An aspartate set in a helix among aromatic and greasy side chains is the most distinctive residue of this site. It belongs to an aminoglycoside phosphotransferase domain-containing protein from Actinomycetes, and our binder is a nanobody. All structures and outcomes here come from a predictive model, not measurement, and real binding may differ.

Target sequence: MIHGDAWQGNLVVPRSTDPVLLDLDKVSLGQREWDLVQLAVDYTDFRRITDSQYRDFVDAYGGYDVTRWSGYRVLADIQELRWVGFAIGRTDSGRAAAAEAHHRIACLRGSIPKPWTWTAL

Starting nanobody: QVQLVESGGGSVQAGGSLRLSCAASGSFSNFKAVGWFRQAPGKEREGVAALYIRFDIAYYADSVKGRFTVSLDNAKNTVYLQMNSLKPEDTALYYCAATGGFPFLPPSAGEYDYWGQGTQVTVSA

The two are predicted to dock like this:
């Protein structure tokens, strides 16, 4: 279980706002936060899970709320950029795929307020 | 090389149930997500369910929500798709897929790296 150990031993220092990729080179630490961010993004940016569902998730993993960690937004942005890159790679599949890619880009550029709705490609 | 093999397909009357299995040659713990996709004749492959493995968090397409359940049995290294209250429109070739990345949910086939050969599900009226 990563929850108890994460609270006591692995949350040592808030990192700078420089790329969190240096922390990801430390497999055990970076991998855990990377995993948690994936679900937390659904809560903070897409609101596909409710406040109570997100609280249940946090409680199940020892009370660690990754959204309060200083590196959260960087990892969330990296993952969202990956999903935008996927959509860009699909633009030759038709007008709907191209429209979705433009929509995702607009979301990341701040032109569309959260919460966002992105569709499967 | 990871290999995925689906089983459990077959023919069933509407209202019936089937359980599909997806076995992997390597551990599912090496992946972040597993998805179930289906393709009916003449239609595009569509994602019907996905599971973020470490968190046991599942997504279901609206067309199957409440009827299908995805789960992982770590001890057997097998992912299941329990399909209840089957309808003729569920007739399709069903695929299991897995990835080491975190795909967006709902599932898109292009975000999954490893695929099984598929198992046929046929639901008669």
């Amino acid at each position: 279980m990563i929850h108890g150990d994460a609270w006591q031993g692995n949350l040592v220092v808030p990192r700078s706002t420089d790329p969190v990729l240096l922390d990801l080179d430390k497999v055990s630490l970076g991998q855990r936060e990377w995993d948690l961010v994936q679900l937390a993004v659904d809560y903070t940016d897409f609101r596909r899970i409710t406040d109570s569902q997100y609280r249940d998730f946090v409680d199940a993993y020892g009370g660690y709320d990754v959204t309060r960690w200083s590196g959260y937004r960087v990892l969330a942005d990296i993952q969202e950029l990956r999903w935008v890159g996927f959509a860009i790679g699909r633009t030759d599949s038709g007008r709907a795929a191209a429209a979705e890619a433009h929509h995702r880009i607009a979301c990341l550029r701040g032109s569309i307020p959260k919460p966002w709705t992105w569709t499967a490609l | 090389q990871v290999q995925l093999v689906e089983s459990g397909g077959g023919s069933v009357q509407a209202g019936g149930s089937l359980r599909l299995s997806c076995a992997a040659s390597g551990s599912f713990s090496n992946f972040k997500a597993v998805g179930w996709f289906r393709q009916a004749p003449g239609k595009e492959r569509e994602g019907v369910a996905a599971l973020y493995i470490r968190f046991d968090i599942a997504y279901y397409a609206d067309s199957v929500k409440g009827r299908f359940t995805v789960s992982l049995d770590n001890a057997k290294n097998t992912v299941y798709l329990q399909m209840n209250s089957l309808k003729p429109e569920d007739t399709a070739l069903y695929y299991c897929a897995a990835t080491g990345g975190f795909p967006f949910l709902p599932p898109s086939a292009g975000e999954y790296d490893y695929w099984g050969q598929g198992t046929q599900v046929t639901v008669s009226a």

Numbering runs sequentially along each chain, not by an antibody scheme. That aspartate, the target's Asp35, starts out in salt bridges with the nanobody's Lys32 in CDR1 and Arg54 in CDR2. CDR2 also covers the target's Leu39, Phe57 and Tyr61, while CDR3 reaches its Phe46, Arg48, Trp83, Phe86 and C-terminal tail. Every swap is in the nanobody, and each mutant is built from and compared with the working design, the best so far.

## Position 105

We begin with leucine 105 to glycine in CDR3, where the leucine's backbone hydrogen-bonds to the target's Arg48. This mutant is predicted to lose on affinity, and we set it aside.

The model cannot place it reliably. Glycine has the backbone atoms for that bond, so I suspect its extra flexibility unsettles the loop.

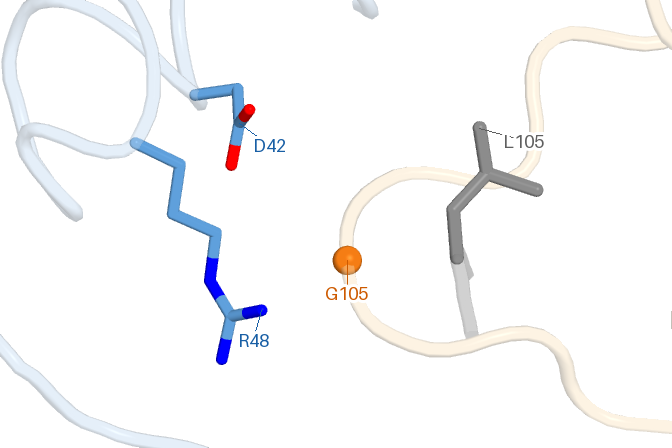
Leucine 105 to glycine near the target's Asp42 and Arg48, with the old side chain gray, the new residue orange and target residues blue. Only one of the repeated predictions is pictured each time, with dashes for its possible hydrogen bonds; the description keeps to bonds found in a majority of the models.

## Positions 57, 102 and 111

This mutant combines isoleucine 57 to glutamate, phenylalanine 102 to tryptophan and glutamate 111 to leucine. In CDR2, Ile57 rests on the target's Leu39. In CDR3, Phe102 lies against the target's Trp34, Asp35 and Gln38, with backbone hydrogen bonds to Gln79 and Trp83, while Glu111 leans on the target's Phe86. The mutant behaves in the model as a badly compromised binder and is dropped.

No trustworthy complex emerges. A charge against leucine or an oversized ring could be responsible, but the swaps cannot be separated.

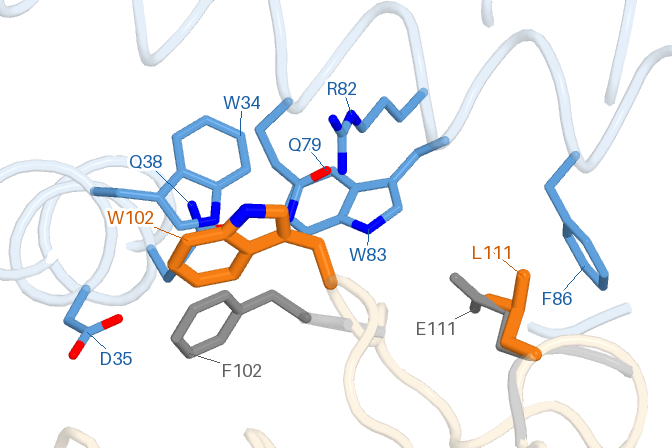
Phenylalanine 102 to tryptophan and glutamate 111 to leucine, laid onto the earlier pose near the target's Asp35, Trp83 and Phe86.

## Position 56

Aspartate 56 to glycine changes a CDR2 residue with no lasting hold on the target. Predicted binding is stronger, and this becomes the working design.

Gly56 only grazes the target's Val12, Pro14 and Val20. Perhaps shedding a charge beside these nonpolar residues helps, or glycine lets the loop turn more comfortably.

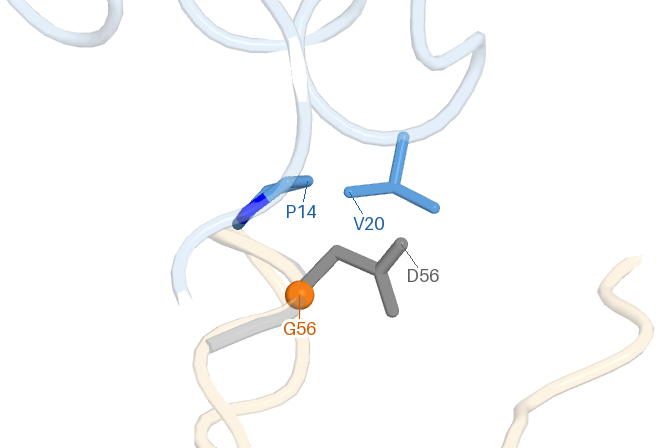
Aspartate 56 to glycine near the target's Pro14 and Val20, with the old binder laid onto the new pose.

## Position 58

Next is alanine 58 to phenylalanine in CDR2, where the alanine shares a backbone-to-backbone hydrogen bond with the target's Val12. The prediction places it below the working design, so alanine stays.

The bond survives and the ring settles against Val12. The nanobody's Tyr59 also meets the target's Leu11, and its Lys65 bonds to the backbone of the target's Gly9. These added contacts do not explain the loss.

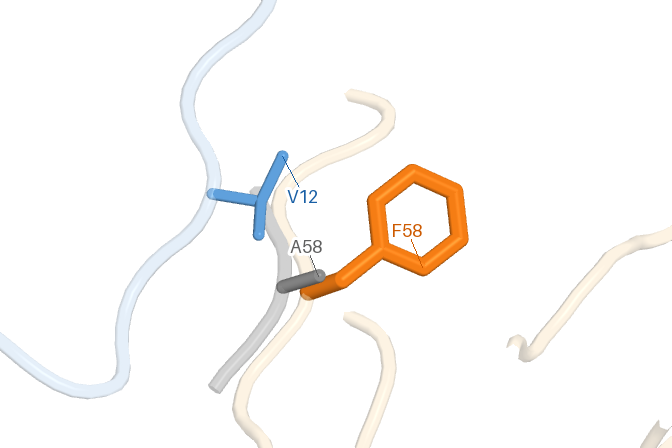
Alanine 58 to phenylalanine beside the target's Val12.

## Position 57

Isoleucine 57 to tryptophan replaces a side chain now nestled among the target's Leu11, Val13 and Leu39. The swap is expected to leave the nanobody far less able to bind, and we keep isoleucine.

The binding geometry becomes uncertain. With the earlier glutamate mutant in mind, I infer that this patch prefers a compact hydrophobic residue.

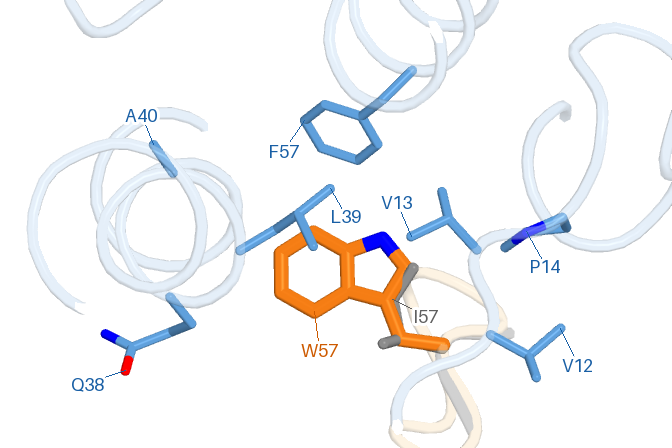
Isoleucine 57 to tryptophan, laid onto the earlier pose near the target's Val13, Leu39 and Phe57.

## Position 52

Tyrosine 52 to lysine replaces a CDR2 ring that just brushes the target's Gln38 and Trp83. The mutant wins on predicted affinity and is carried forward.

Lys52 hydrogen-bonds to the backbone of the target's Gln38 and forms a salt bridge with its Asp42. A slender chain ending in an amine probably suits these oxygens better than a loosely held ring.

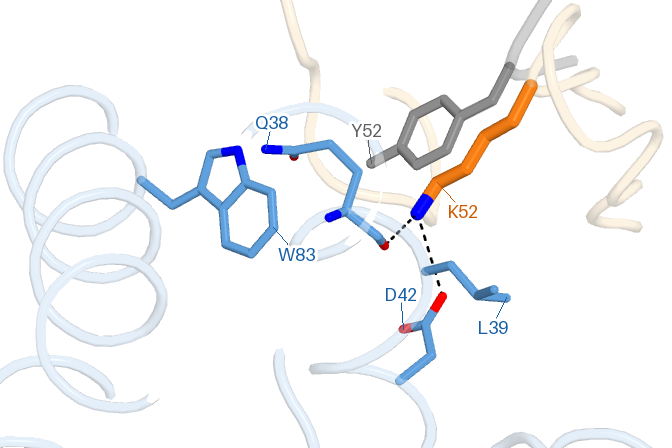
Tyrosine 52 to lysine near the target's Gln38, Asp42 and Trp83.

## Position 102

Phenylalanine 102 to tyrosine adds a hydroxyl to the ring lying against the target's Asp35 and Gln38, at a residue whose backbone bonds to the target's Trp83. It models as an improved binder and becomes the working design.

Those contacts remain, and Tyr102 adds hydrogen bonds to the target's Gln31 and Asp35. The likely benefit is satisfying polar neighbors with little extra bulk.

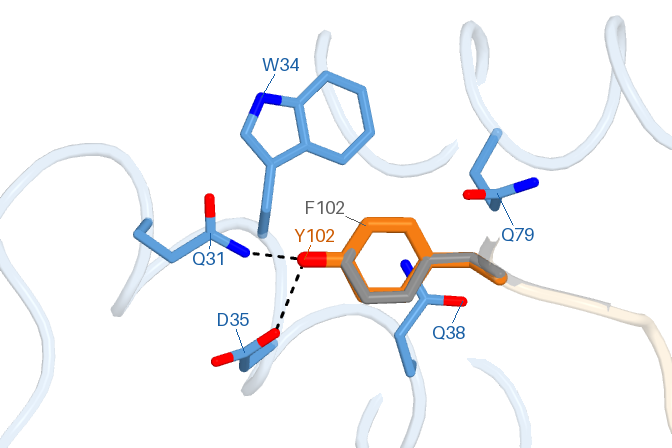
Phenylalanine 102 to tyrosine near the target's Gln31, Asp35 and Gln38, with the old binder laid onto the new pose.

## Positions 56, 59 and 105

Here we combine glycine 56 to asparagine, tyrosine 59 to arginine and leucine 105 to tyrosine. Neither CDR2 residue consistently touches the target, and Leu105 has its backbone bond to the target's Arg48. Computed binding is weaker, so none is kept.

Asn56 finds no partner, while Tyr105 keeps the bond and lies against Arg48. Arg59 forms a salt bridge with the target's Asp42 but also approaches the positive Arg48. Repulsion may offset that gain, though any of these swaps could contribute.

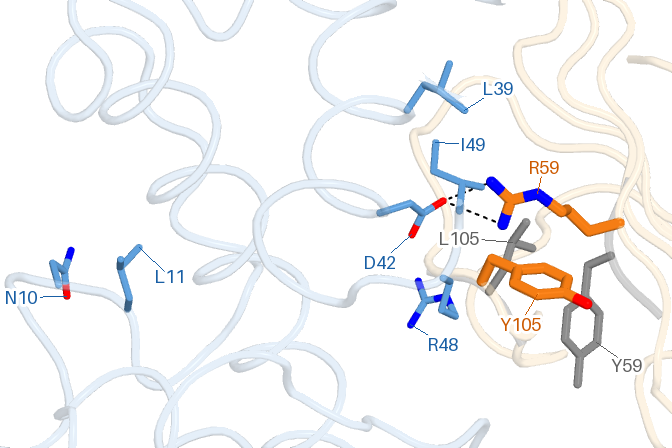
Tyrosine 59 to arginine and leucine 105 to tyrosine near the target's Asp42 and Arg48.

## Positions 54, 102 and 108

This mutant carries arginine 54 to tyrosine, tyrosine 102 to threonine and serine 108 to methionine. Arg54 and Tyr102 both grip the target's Asp35, and Ser108 in CDR3 touches the target's Phe86 and Leu121, bonding to the latter's backbone. The model puts it far below the working design, and we discard it.

It has no dependable placement. Removing the charge, the ring and the serine hydroxyl together plausibly costs too many anchors, but their shares are unknown.

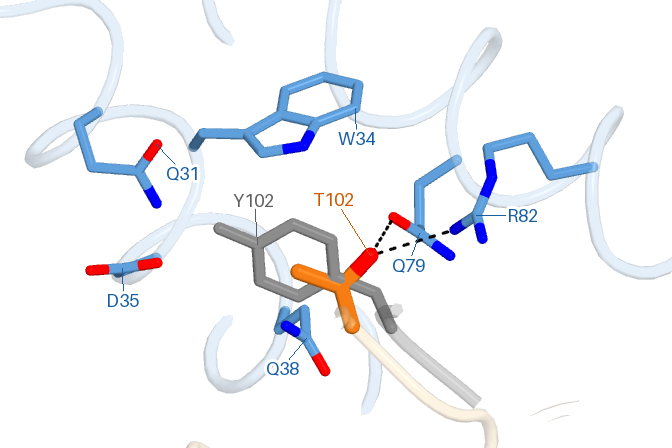
Tyrosine 102 to threonine near the target's Gln31, Asp35 and Gln38.

## Position 110

Glycine 110 to leucine adds a side chain where CDR3 skims the target's Phe86. The mutant is predicted to be less able to bind, so glycine stays.

Leu110 reaches the target's Phe86 and Arg90, but the nanobody's Ser108 loses its bond to the target's Leu121 backbone. The bulk may nudge the loop out of position.

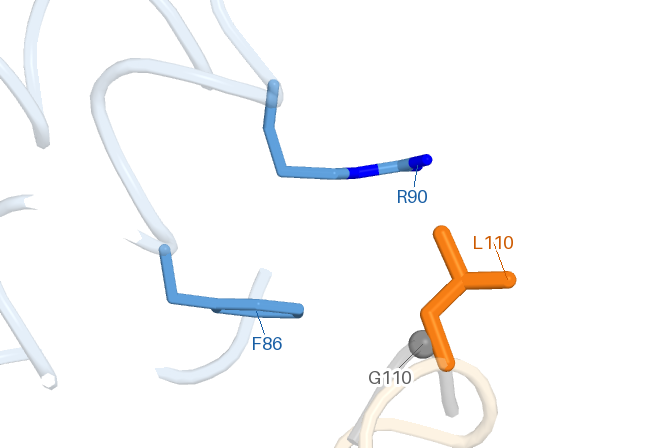
Glycine 110 to leucine beside the target's Phe86 and Arg90.

## Position 104, leucine

Phenylalanine 104 to leucine alters the CDR3 residue seated among the target's Phe46, Arg48, Trp83 and Trp118. It loses on modelled affinity and is not kept.

Leucine still meets both tryptophans but no longer Phe46 or Arg48, suggesting that it underfills this aromatic pocket.

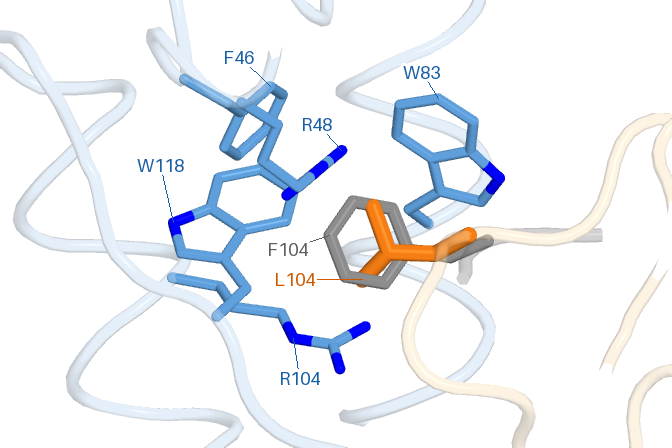
Phenylalanine 104 to leucine among the target's Phe46, Arg48, Trp83 and Trp118.

## Positions 55, 105 and 109

Now we combine phenylalanine 55 to isoleucine, leucine 105 to asparagine and alanine 109 to proline. Phe55 in CDR2 covers the target's Asp35, Leu36 and Phe57, Leu105 bonds through its backbone to the target's Arg48, and Ala109 in CDR3 has no regular partner. The prediction is an improved binder, and all three go forward.

Ile55 touches the target's Asp35 and Tyr61 and makes a backbone bond to the latter. Asn105 keeps the Arg48 bond, and Pro109 grazes the target's Leu121. The nanobody's Lys52 gains contact with the target's Gln38, and its Ile57 with the target's Val13 and Phe57. Meanwhile its Lys32 loses the Asp35 salt bridge, and its Phe104 leaves Arg48. A reseated CDR2 or a stiffer CDR3 might explain the gain, but no swap is isolated.

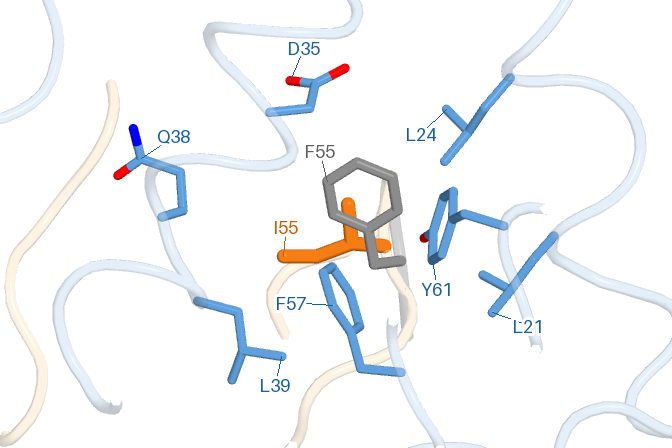
Phenylalanine 55 to isoleucine near the target's Asp35, Phe57 and Tyr61.

## Positions 52, 100 and 102

These swaps are lysine 52 to arginine, glycine 100 to lysine and tyrosine 102 to phenylalanine. Lys52 holds the target's Gln38, Gly100 in CDR3 makes no stable contact, and Tyr102 bonds to the target's Gln31 and Asp35. Expected binding is weaker, and the working design stands.

Arg52 only brushes Gln38, and Lys100 finds nothing. Phe102 still fits and gains a backbone bond to the target's Gln79, but lacks the hydroxyl's bonds. This agrees with the earlier single swaps at 52 and 102, without showing which change matters most.

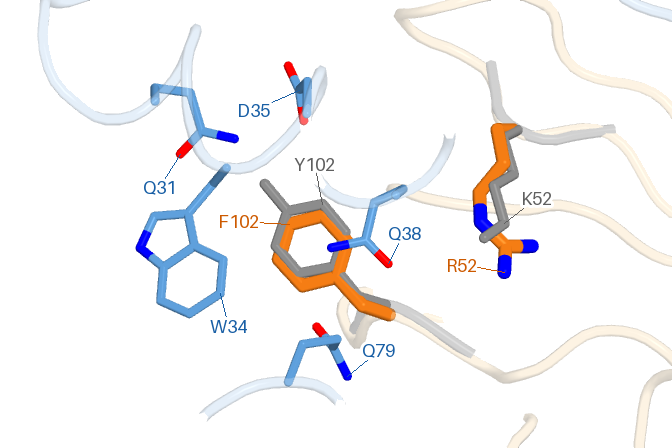
Tyrosine 102 to phenylalanine and lysine 52 to arginine near the target's Gln31, Asp35 and Gln38.

## Position 104, tryptophan

Phenylalanine 104 to tryptophan enlarges the ring now touching the target's Phe46, Trp83 and Trp118. The prediction places it far below the working design, so phenylalanine stays.

Trp104 keeps those partners and adds the target's Arg48. The nanobody's Arg54 gains the target's Gln31, while its Pro106 leaves the target's Thr119. The contacts hardly explain so large a drop, though this loop may accommodate the ring poorly.

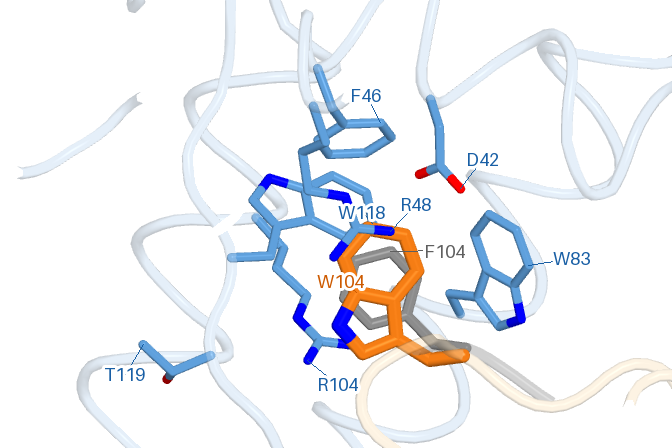
Phenylalanine 104 to tryptophan near the target's Phe46, Arg48, Trp83 and Trp118.

## Positions 101, 104 and 107

Within CDR3 we combine glycine 101 to serine, phenylalanine 104 to tryptophan and proline 107 to leucine. Gly101 has no persistent contact, Phe104 sits in its aromatic pocket, and Pro107 skims the target's Ala120. The mutant is expected to be better able to bind, and it becomes the working design.

The nanobody settles differently. Trp104 contacts the target's Phe46, Arg48, Trp83, Trp118, Thr119 and Ala120, with a backbone bond to Arg48. The nanobody's Asn105 gains Ala120 and its Arg54 gains Gln31, while CDR2 gives up packing against the target's Gln38 and Val13 and its bond to Val12. Neither Ser101 nor Leu107 holds the target, yet tryptophan alone fared much worse, so I infer that one or both reshape the loop to admit it.

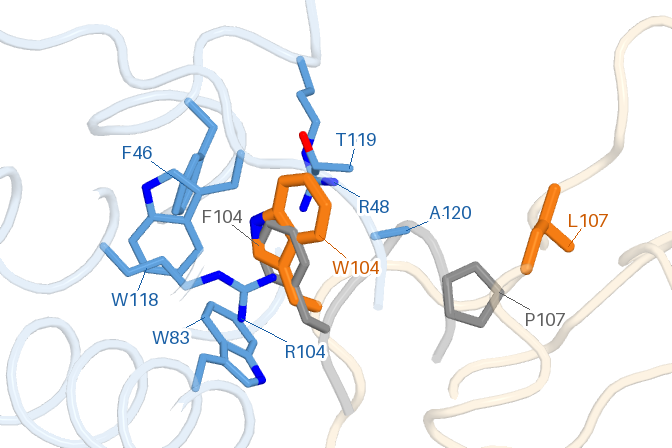
Phenylalanine 104 to tryptophan and proline 107 to leucine near the target's Phe46, Trp118, Thr119 and Ala120.

## What the target wants

That last mutant is the best overall, with a confidently modelled interface and far better predicted binding than the start.

Final nanobody: QVQLVESGGGSVQAGGSLRLSCAASGSFSNFKAVGWFRQAPGKEREGVAALKIRIGIAYYADSVKGRFTVSLDNAKNTVYLQMNSLKPEDTALYYCAATGSYPWNPLSPGEYDYWGQGTQVTVSA

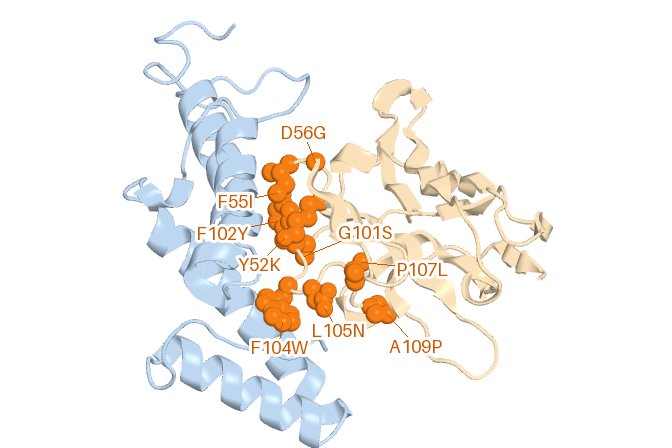
The whole final complex, with the target pale blue, the nanobody pale orange and side chains that differ from the start as orange spheres.

The predictions favor polar partners along the target's helix from Gln31 to Asp42. The nanobody's Arg54 supplies a positive charge and its Tyr102 a ring and hydroxyl for Asp35, while its Lys52 bonds to the Gln38 backbone. Beside them, compact hydrophobic side chains at nanobody positions 55 and 57 cover the target's Leu39, Phe57 and Tyr61, with glycine between them.

The pocket around the target's Phe46, Trp83 and Trp118 favors an aromatic residue at nanobody position 104: phenylalanine, or tryptophan only with the accompanying loop changes. The nanobody's Asn105 and Glu111 complete the interface against the target's Ala120 and Phe86.

The predictions argue against bulky replacements at nanobody positions 57, 58 and 110, leucine at 104 and glycine at 105, and more tentatively against negative charge at 56 or 57 and positive charge near the target's Arg48. Extra contacts alone are a poor guide, since several mutants gain them and still lose predicted affinity.